Antibody Fv swaps against an Lrp/AsnC family regulator

The target is an Lrp/AsnC family transcriptional regulator from the Stenosarchaea group.

Target sequence: MTVAYVLCVVSSGTEKETLDKLSQYDGVTDSFIVYGEYDIVLKIEVDSTDELRKFMTDVVRNIPAIERTTTLITI

Starting Fv, numbered sequentially along each chain: VH: EVQLLESGGGLVQPGGSLRLSCAASGIIDYKKYVMYWVRQAPGKGLEWIGSIFDGYDTLTYYADSAKGRFTISRDNSKNTLYLQMNSLRAEDTAVYYCARSIERSPRTLELWGQGTLVTVSS VL: DIQMTQSPSSLSASVGDRVTITCQASESVPFNYLAWYQQKPGKAPKLLIYRSSKLQSGVPSRFSGSGSGTDFTLTISSLQPEDFATYYCQQGSYLGDIGLTFGGGTKVEIK

The predicted pose of the binder on its target:
Amino acid sequence: MTVAYVLCVVSSGTEKETLDKLSQYDGVTDSFIVYGEYDIVLKIEVDSTDELRKFMTDVVRNIPAIERTTTLITI
Amino acid sequence: EVQLLESGGGLVQPGGSLRLSCAASGIIDYKKYVMYWVRQAPGKGLEWIGSIFDGYDTLTYYADSAKGRFTISRDNSKNTLYLQMNSLRAEDTAVYYCARSIERSPRTLELWGQGTLVTVSS
Amino acid sequence: DIQMTQSPSSLSASVGDRVTITCQASESVPFNYLAWYQQKPGKAPKLLIYRSSKLQSGVPSRFSGSGSGTDFTLTISSLQPEDFATYYCQQGSYLGDIGLTFGGGTKVEIK
């Protein structure tokens, strides 16, 4: 079990649509629109760091509204 | 026990309309699930028709065969999924299943109803 | 759309045989959102395998799934009488307006 938090910056006006799309991904257990440097916070619970890497590659690569991300992996 | 039960199928003429219902029982937190419609023509394979998810906004997705003619909706207070079918054609004849995803795997259909038969013929 | 080509369309096998069914996707299936279903005549499909290789609760361990990217396999290690059915693979695209796509099915018949 790998638990991570993914912080996303998204294009202006896309926050709700982007969060709704992200919340449909396997392993996204919580999601929030937030104020601050980031726009969206995701809590991710997946089986392994390899599955986390697939999520990041497939999600980031295929959602143009996501401009950048920062990933915090729990220990 | 968690169950899905479709209703509203029947015989309808081409160009007609029909509304299918899918009642869910025993589901905790119904709103969080993606709900699905899948059909199967007699002797044929499975065809996804559409999906609905209630987030900040309602997201609906439709197969090309359904776009413009079918509308998916849900009433979360009644744990019920709907499929409004308009401008029906003979090729819409099928058993229509509703389905719910696995928790944590929203694109995989764990729970299926029994199906309801829709027949479109003159 | 991601198209799923399922092979073979039918096969005949005996109880105890090892059975292998394949699905090939026209594009890489993101996140290994690939599932396998069993369907008997007059019944709704039953989920066997999700995320390419994860066994659904209550499914016998003789069923296994493997593969990633474009090539996926369902294996039944020792066919049982209750396993004669039609099997479908299904990809779950989660991007854009693209939804779920099923393979054409594989009918497993008694020899």

All structures and binding outcomes here are computed, not measured.

Trial 1 is heavy F53->G + light F31->L, in CDR-H2 and CDR-L1. The starting Fv has no reliable pose, so neither phenylalanine has known contacts. Swap these in and the Fv ends up a weaker predicted binder. Its pose stays uncertain, leaving the loss unexplained.

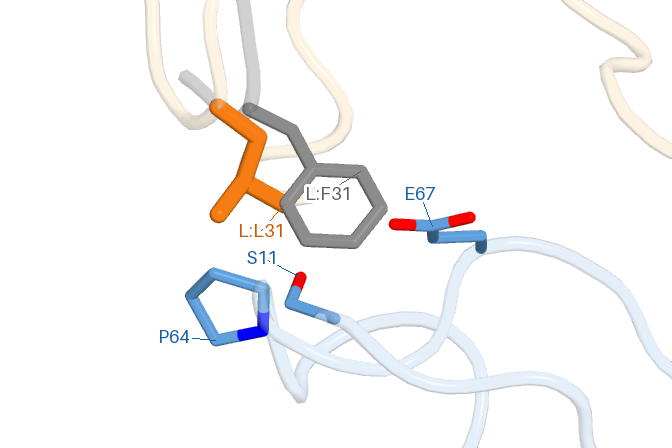
Light F31->L with target S11, P64 and E67, the old binder laid onto the new pose (old side chain gray, new orange, target blue). Each close-up shows one of several predicted models, with close polar atoms joined by dashes; the discussion ignores those that don't recur across predictions.

Trial 2 is light P30->R + light F31->H, CDR-L1 neighbors with no established contacts. Compared with the parent sequence, still the starting Fv, this variant loses predicted affinity. Again there is no trustworthy pose to interpret.

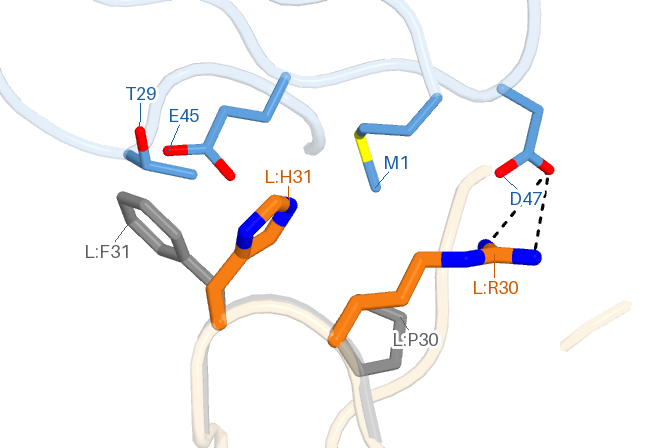
Light P30->R + light F31->H with target M1, T29, E45 and D47, the old binder laid onto the new pose.

Trial 3 is light F31->L alone, with the old contacts still unknown. Predicted affinity is about unaltered, and the pose remains unresolved. That makes heavy F53->G the likelier cause of the loss in trial 1.

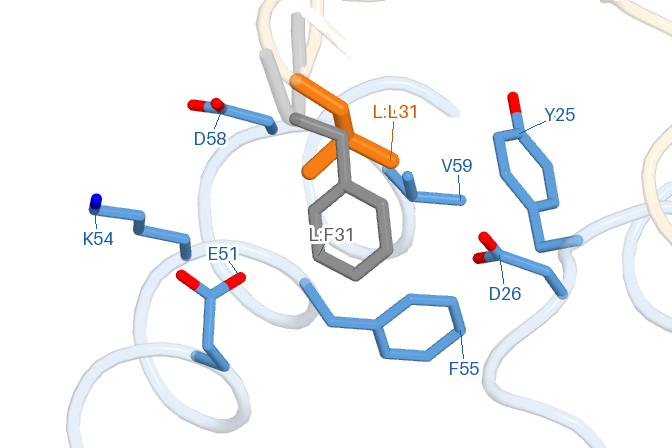
Light F31->L with target residues including Y25, D26 and K54.

Trial 4 is heavy F53->I + heavy G55->Q, both in CDR-H2 and without assignable contacts. The Fv comes out a weaker predicted binder. No dependable pose emerges, and either swap could be responsible.

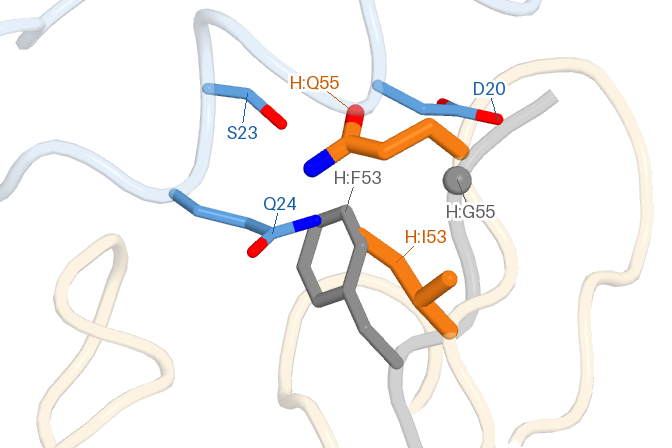
Heavy F53->I + heavy G55->Q with target D20, S23 and Q24.

Trial 5 is light Y33->Q, replacing a CDR-L1 tyrosine whose contacts are unknown. Against the parent sequence, it shows a predicted gain in affinity and is carried forward. The Fv now settles into a pose, with light Q33 just grazing target D26. A smaller, flexible amide may suit this acidic loop better than a ring, though so faint a contact hardly explains the gain.

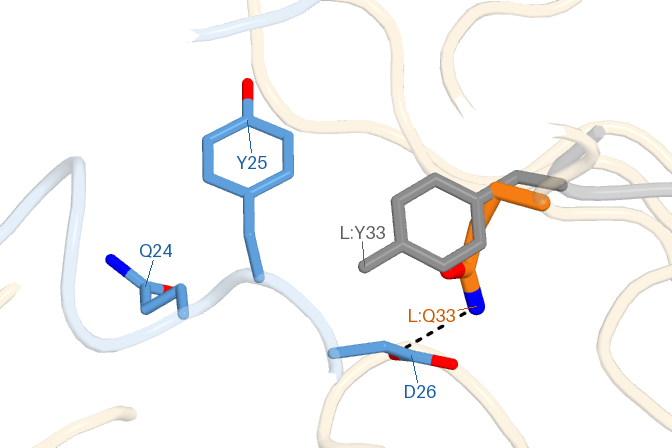
Light Y33->Q with target Q24, Y25 and D26.

Trial 6 is heavy F53->K + heavy D57->K. Heavy F53 rests against D20, S23 and Q24 on a target helix. Heavy D57 hydrogen-bonds to target D20 through its backbone, despite their like charges. Predicted affinity is severely compromised, and the pose is no longer reliable. Lysine near an aspartate looks attractive, but losing the ring's packing may outweigh any charge benefit. The two effects can't be separated here.

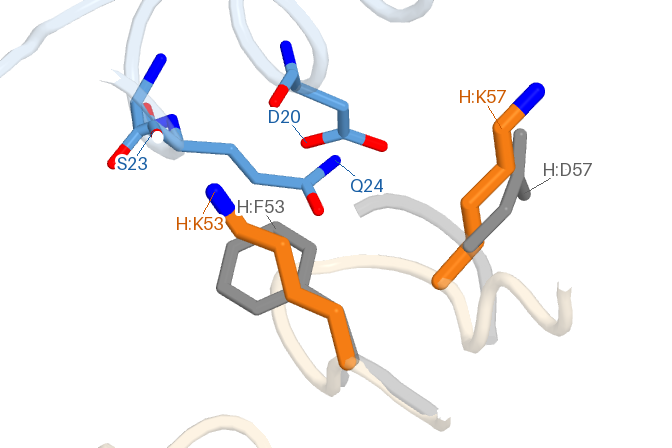
Heavy F53->K + heavy D57->K with target D20, S23 and Q24, the variant laid onto the earlier pose.

Trial 7 is heavy P106->K + light G99->V. The CDR-H3 proline lies against target Q24, Y25 and D26, while the CDR-L3 glycine has no persistent contact. With both swapped, the Fv is a stronger predicted binder and becomes the parent sequence.

Heavy K106 hydrogen-bonds to the backbone of target S23, Y25 and V28, and its own backbone bonds to target D26. Heavy R107 gains a bond to the target Q24 backbone and a salt bridge with target D26. Light I98 meets target Q24, while light P30 and F31 lose contact with target D58. Lysine offers an ammonium group and a backbone NH that proline lacks, which plausibly helps. Light V99 makes no steady contact, but an indirect contribution remains possible.

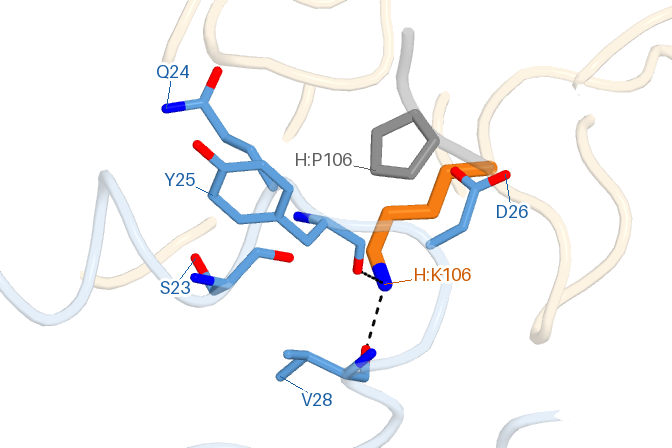
Heavy P106->K with target S23, Q24, Y25, D26 and V28.

Trial 8 is heavy D57->T + heavy R107->Q. The aspartate sits by target D20, and the arginine holds target D26 and the Q24 backbone. Relative to the parent sequence, modelled affinity falls. Heavy T57 removes the like-charge pairing and adds a hydrogen bond to target D20. Heavy Q107 keeps the backbone bond but loses the salt bridge, and heavy Y61 lets go of target Q24. The losses apparently outweigh the gains.

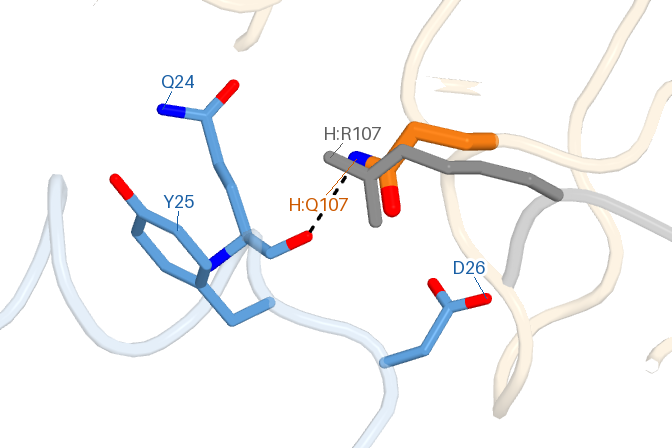
Heavy R107->Q with target Q24, Y25 and D26.

Trial 9 is light S93->Y, at a CDR-L3 serine with no lasting target contact. Predicted affinity is essentially unchanged, and the parent sequence stays. The tyrosine finds no steady partner either, which probably explains it.

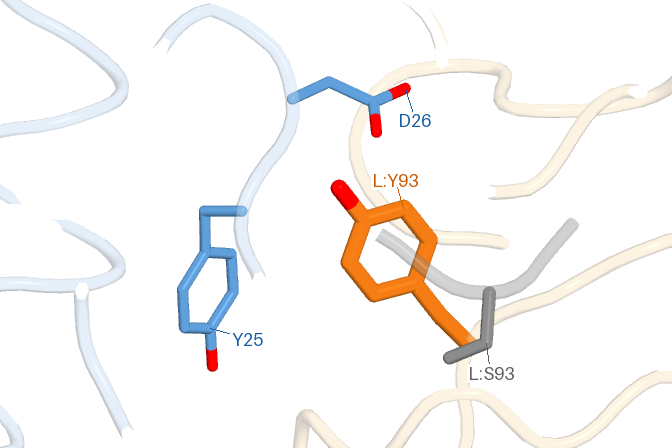
Light S93->Y with target Y25 and D26.

Trial 10 is heavy R107->Q alone, replacing the arginine that engages target Q24 and D26. The Fv ends up a far weaker predicted binder. Glutamine still bonds to the target Q24 backbone, but the salt bridge goes, as does the bond from heavy K106 to target Y25. A new hydrogen bond from heavy S105 to target D26 doesn't compensate, so the positive charge likely matters. The milder loss in trial 8 suggests heavy D57->T offsets some damage.

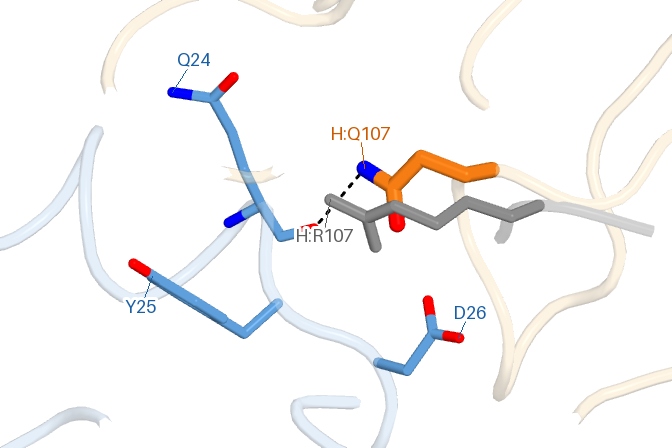
Heavy R107->Q with target Q24, Y25 and D26.

Trial 11 is heavy K106->I, replacing the lysine that bonds to the backbone of target S23, Y25 and V28. Compared with the parent sequence, it shows a large loss of computed affinity. Isoleucine only leans on target Q24, and all the hydrogen bonds from this position vanish. The loop seems to want a long side chain that donates to backbone carbonyls, which hydrophobic bulk cannot do.

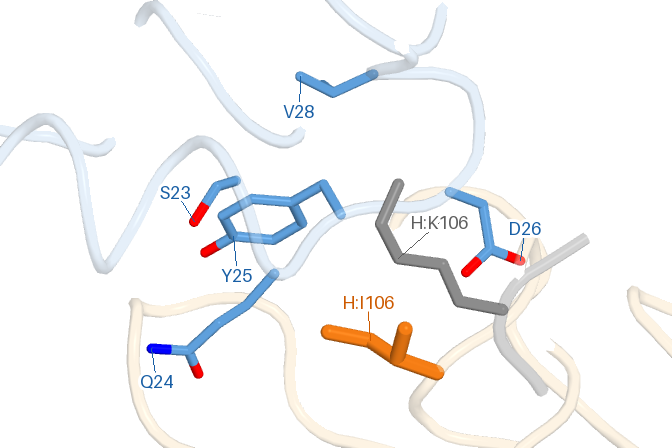
Heavy K106->I with target S23, Q24, Y25, D26 and V28.

Trial 12 is heavy Y56->D + heavy K106->P. The CDR-H2 tyrosine contacts target K16 and I33 and bonds to target D20 through its backbone, while the lysine grips the target loop. Predicted affinity is badly compromised, and the pose becomes uncertain. Proline can't make the lysine's bonds, and aspartate trades a ring for negative charge near target D20. Either could hurt.

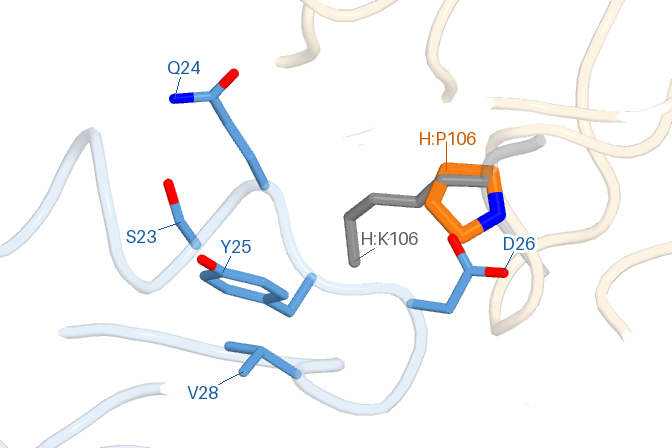
Heavy K106->P with target S23, Q24, Y25, D26 and V28, the variant laid onto the earlier pose.

Trial 13 is heavy F53->Y + heavy R104->M. The phenylalanine touches target S23 and Q24, and the CDR-H3 arginine lies along target strand residues T29 and E45. Swap these in and the Fv is predicted to bind much more weakly. Heavy Y53 hydrogen-bonds to target S23, heavy M104 keeps only target T29, and heavy K106 loses its bond to target Y25. Removing positive charge beside an acidic patch may be costly, but so may the added hydroxyl.

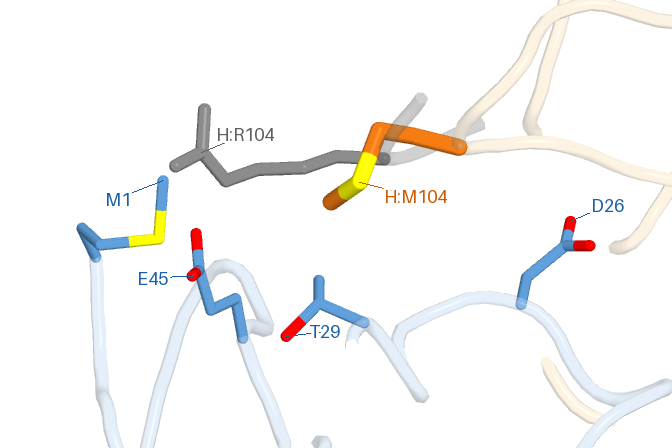
Heavy R104->M with target M1, D26, T29 and E45.

Trial 14 is light F31->G + light Y94->Q. The phenylalanine touches target K54, and the CDR-L3 tyrosine sits against target Y25. This variant gains predicted affinity over the parent sequence and replaces it. Light G31 has no steady contact, while light Q94 still meets target Y25. Shedding bulk may let the Fv seat better, but these contacts don't show why or which swap helps.

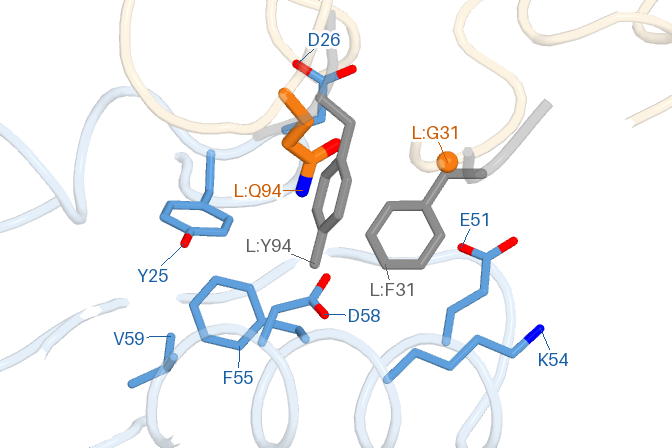
Light F31->G + light Y94->Q with target residues including Y25, D26 and K54.

Trial 15 is light P30->L + light S93->Y, neither old residue being in steady contact. Predicted affinity is reduced. The new side chains also stay off the target, although light L95 now touches target Y25. The contacts don't account for the loss. Light S93->Y was neutral earlier, which casts suspicion on the proline swap, but the parent sequence has since changed.

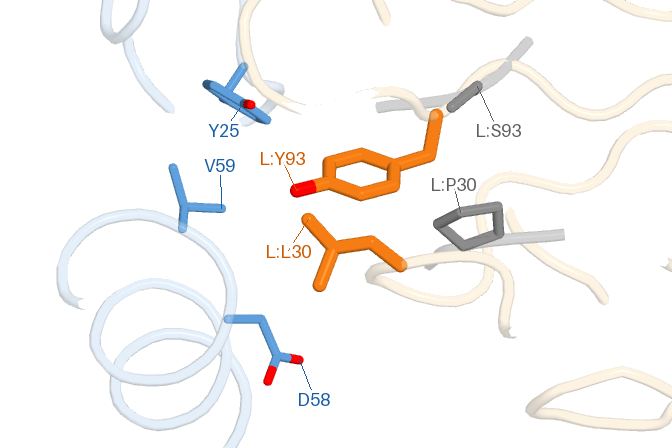
Light P30->L + light S93->Y with target Y25, D58 and V59.

Trial 16 is light G31->F + light S93->Y, again replacing residues without lasting contacts. The Fv ends up a weaker predicted binder. Light F31 reaches target V59 and light Y93 meets target Y25, so more contact isn't necessarily better. Crowding is possible, though neither swap is tested alone on this parent sequence.

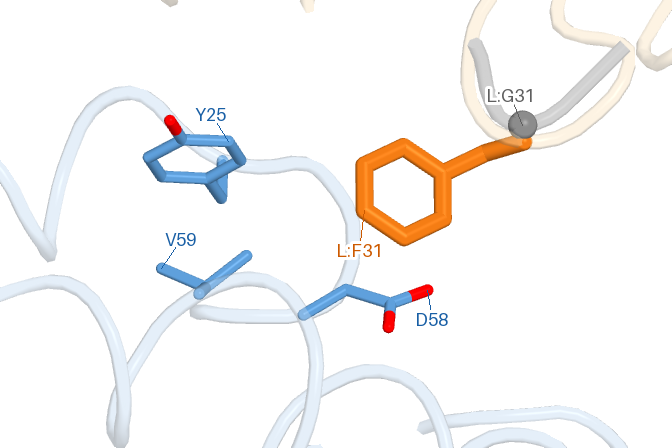
Light G31->F with target Y25, D58 and V59.

The best design comes from trial 14 and carries heavy P106->K + light F31->G + light Y33->Q + light Y94->Q + light G99->V. It is predicted to bind far better than the start, with moderate confidence in its interface.

Final sequence: VH: EVQLLESGGGLVQPGGSLRLSCAASGIIDYKKYVMYWVRQAPGKGLEWIGSIFDGYDTLTYYADSAKGRFTISRDNSKNTLYLQMNSLRAEDTAVYYCARSIERSKRTLELWGQGTLVTVSS VL: DIQMTQSPSSLSASVGDRVTITCQASESVPGNQLAWYQQKPGKAPKLLIYRSSKLQSGVPSRFSGSGSGTDFTLTISSLQPEDFATYYCQQGSQLGDIVLTFGGGTKVEIK

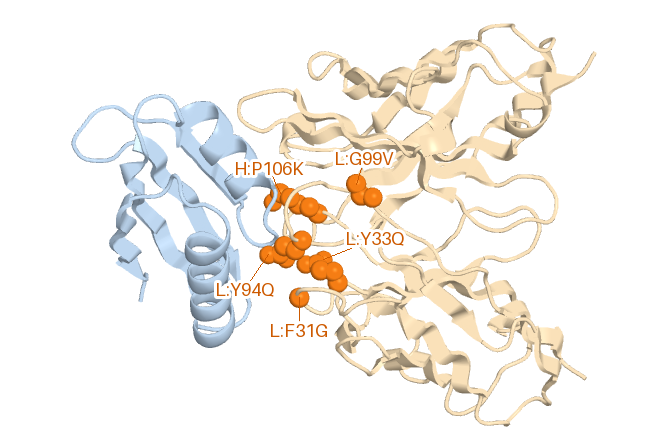
The final complex, target pale blue and binder pale orange, with side chains that differ from the start as orange spheres.

The predictions favor positive charge and hydrogen-bond donors around the target's S23 to V28 stretch. The clearest cases are heavy K106 for the loop backbone and heavy R107 for target D26, which light Q33 also hydrogen-bonds in the final model. That model has further salt bridges, not individually tested, from heavy R104 and light K54 to target D47 and from heavy K32 to target D30.

Along the target helix, the predictions favor keeping aromatic heavy F53 and Y56, though both were only changed in pairs. Heavy L59, heavy Y61 and light I98 add contacts around target Q24. Avoid neutralizing heavy K106 or R107, adding lysines just because the surface is acidic, or putting bulky side chains at light 31 and 93 together.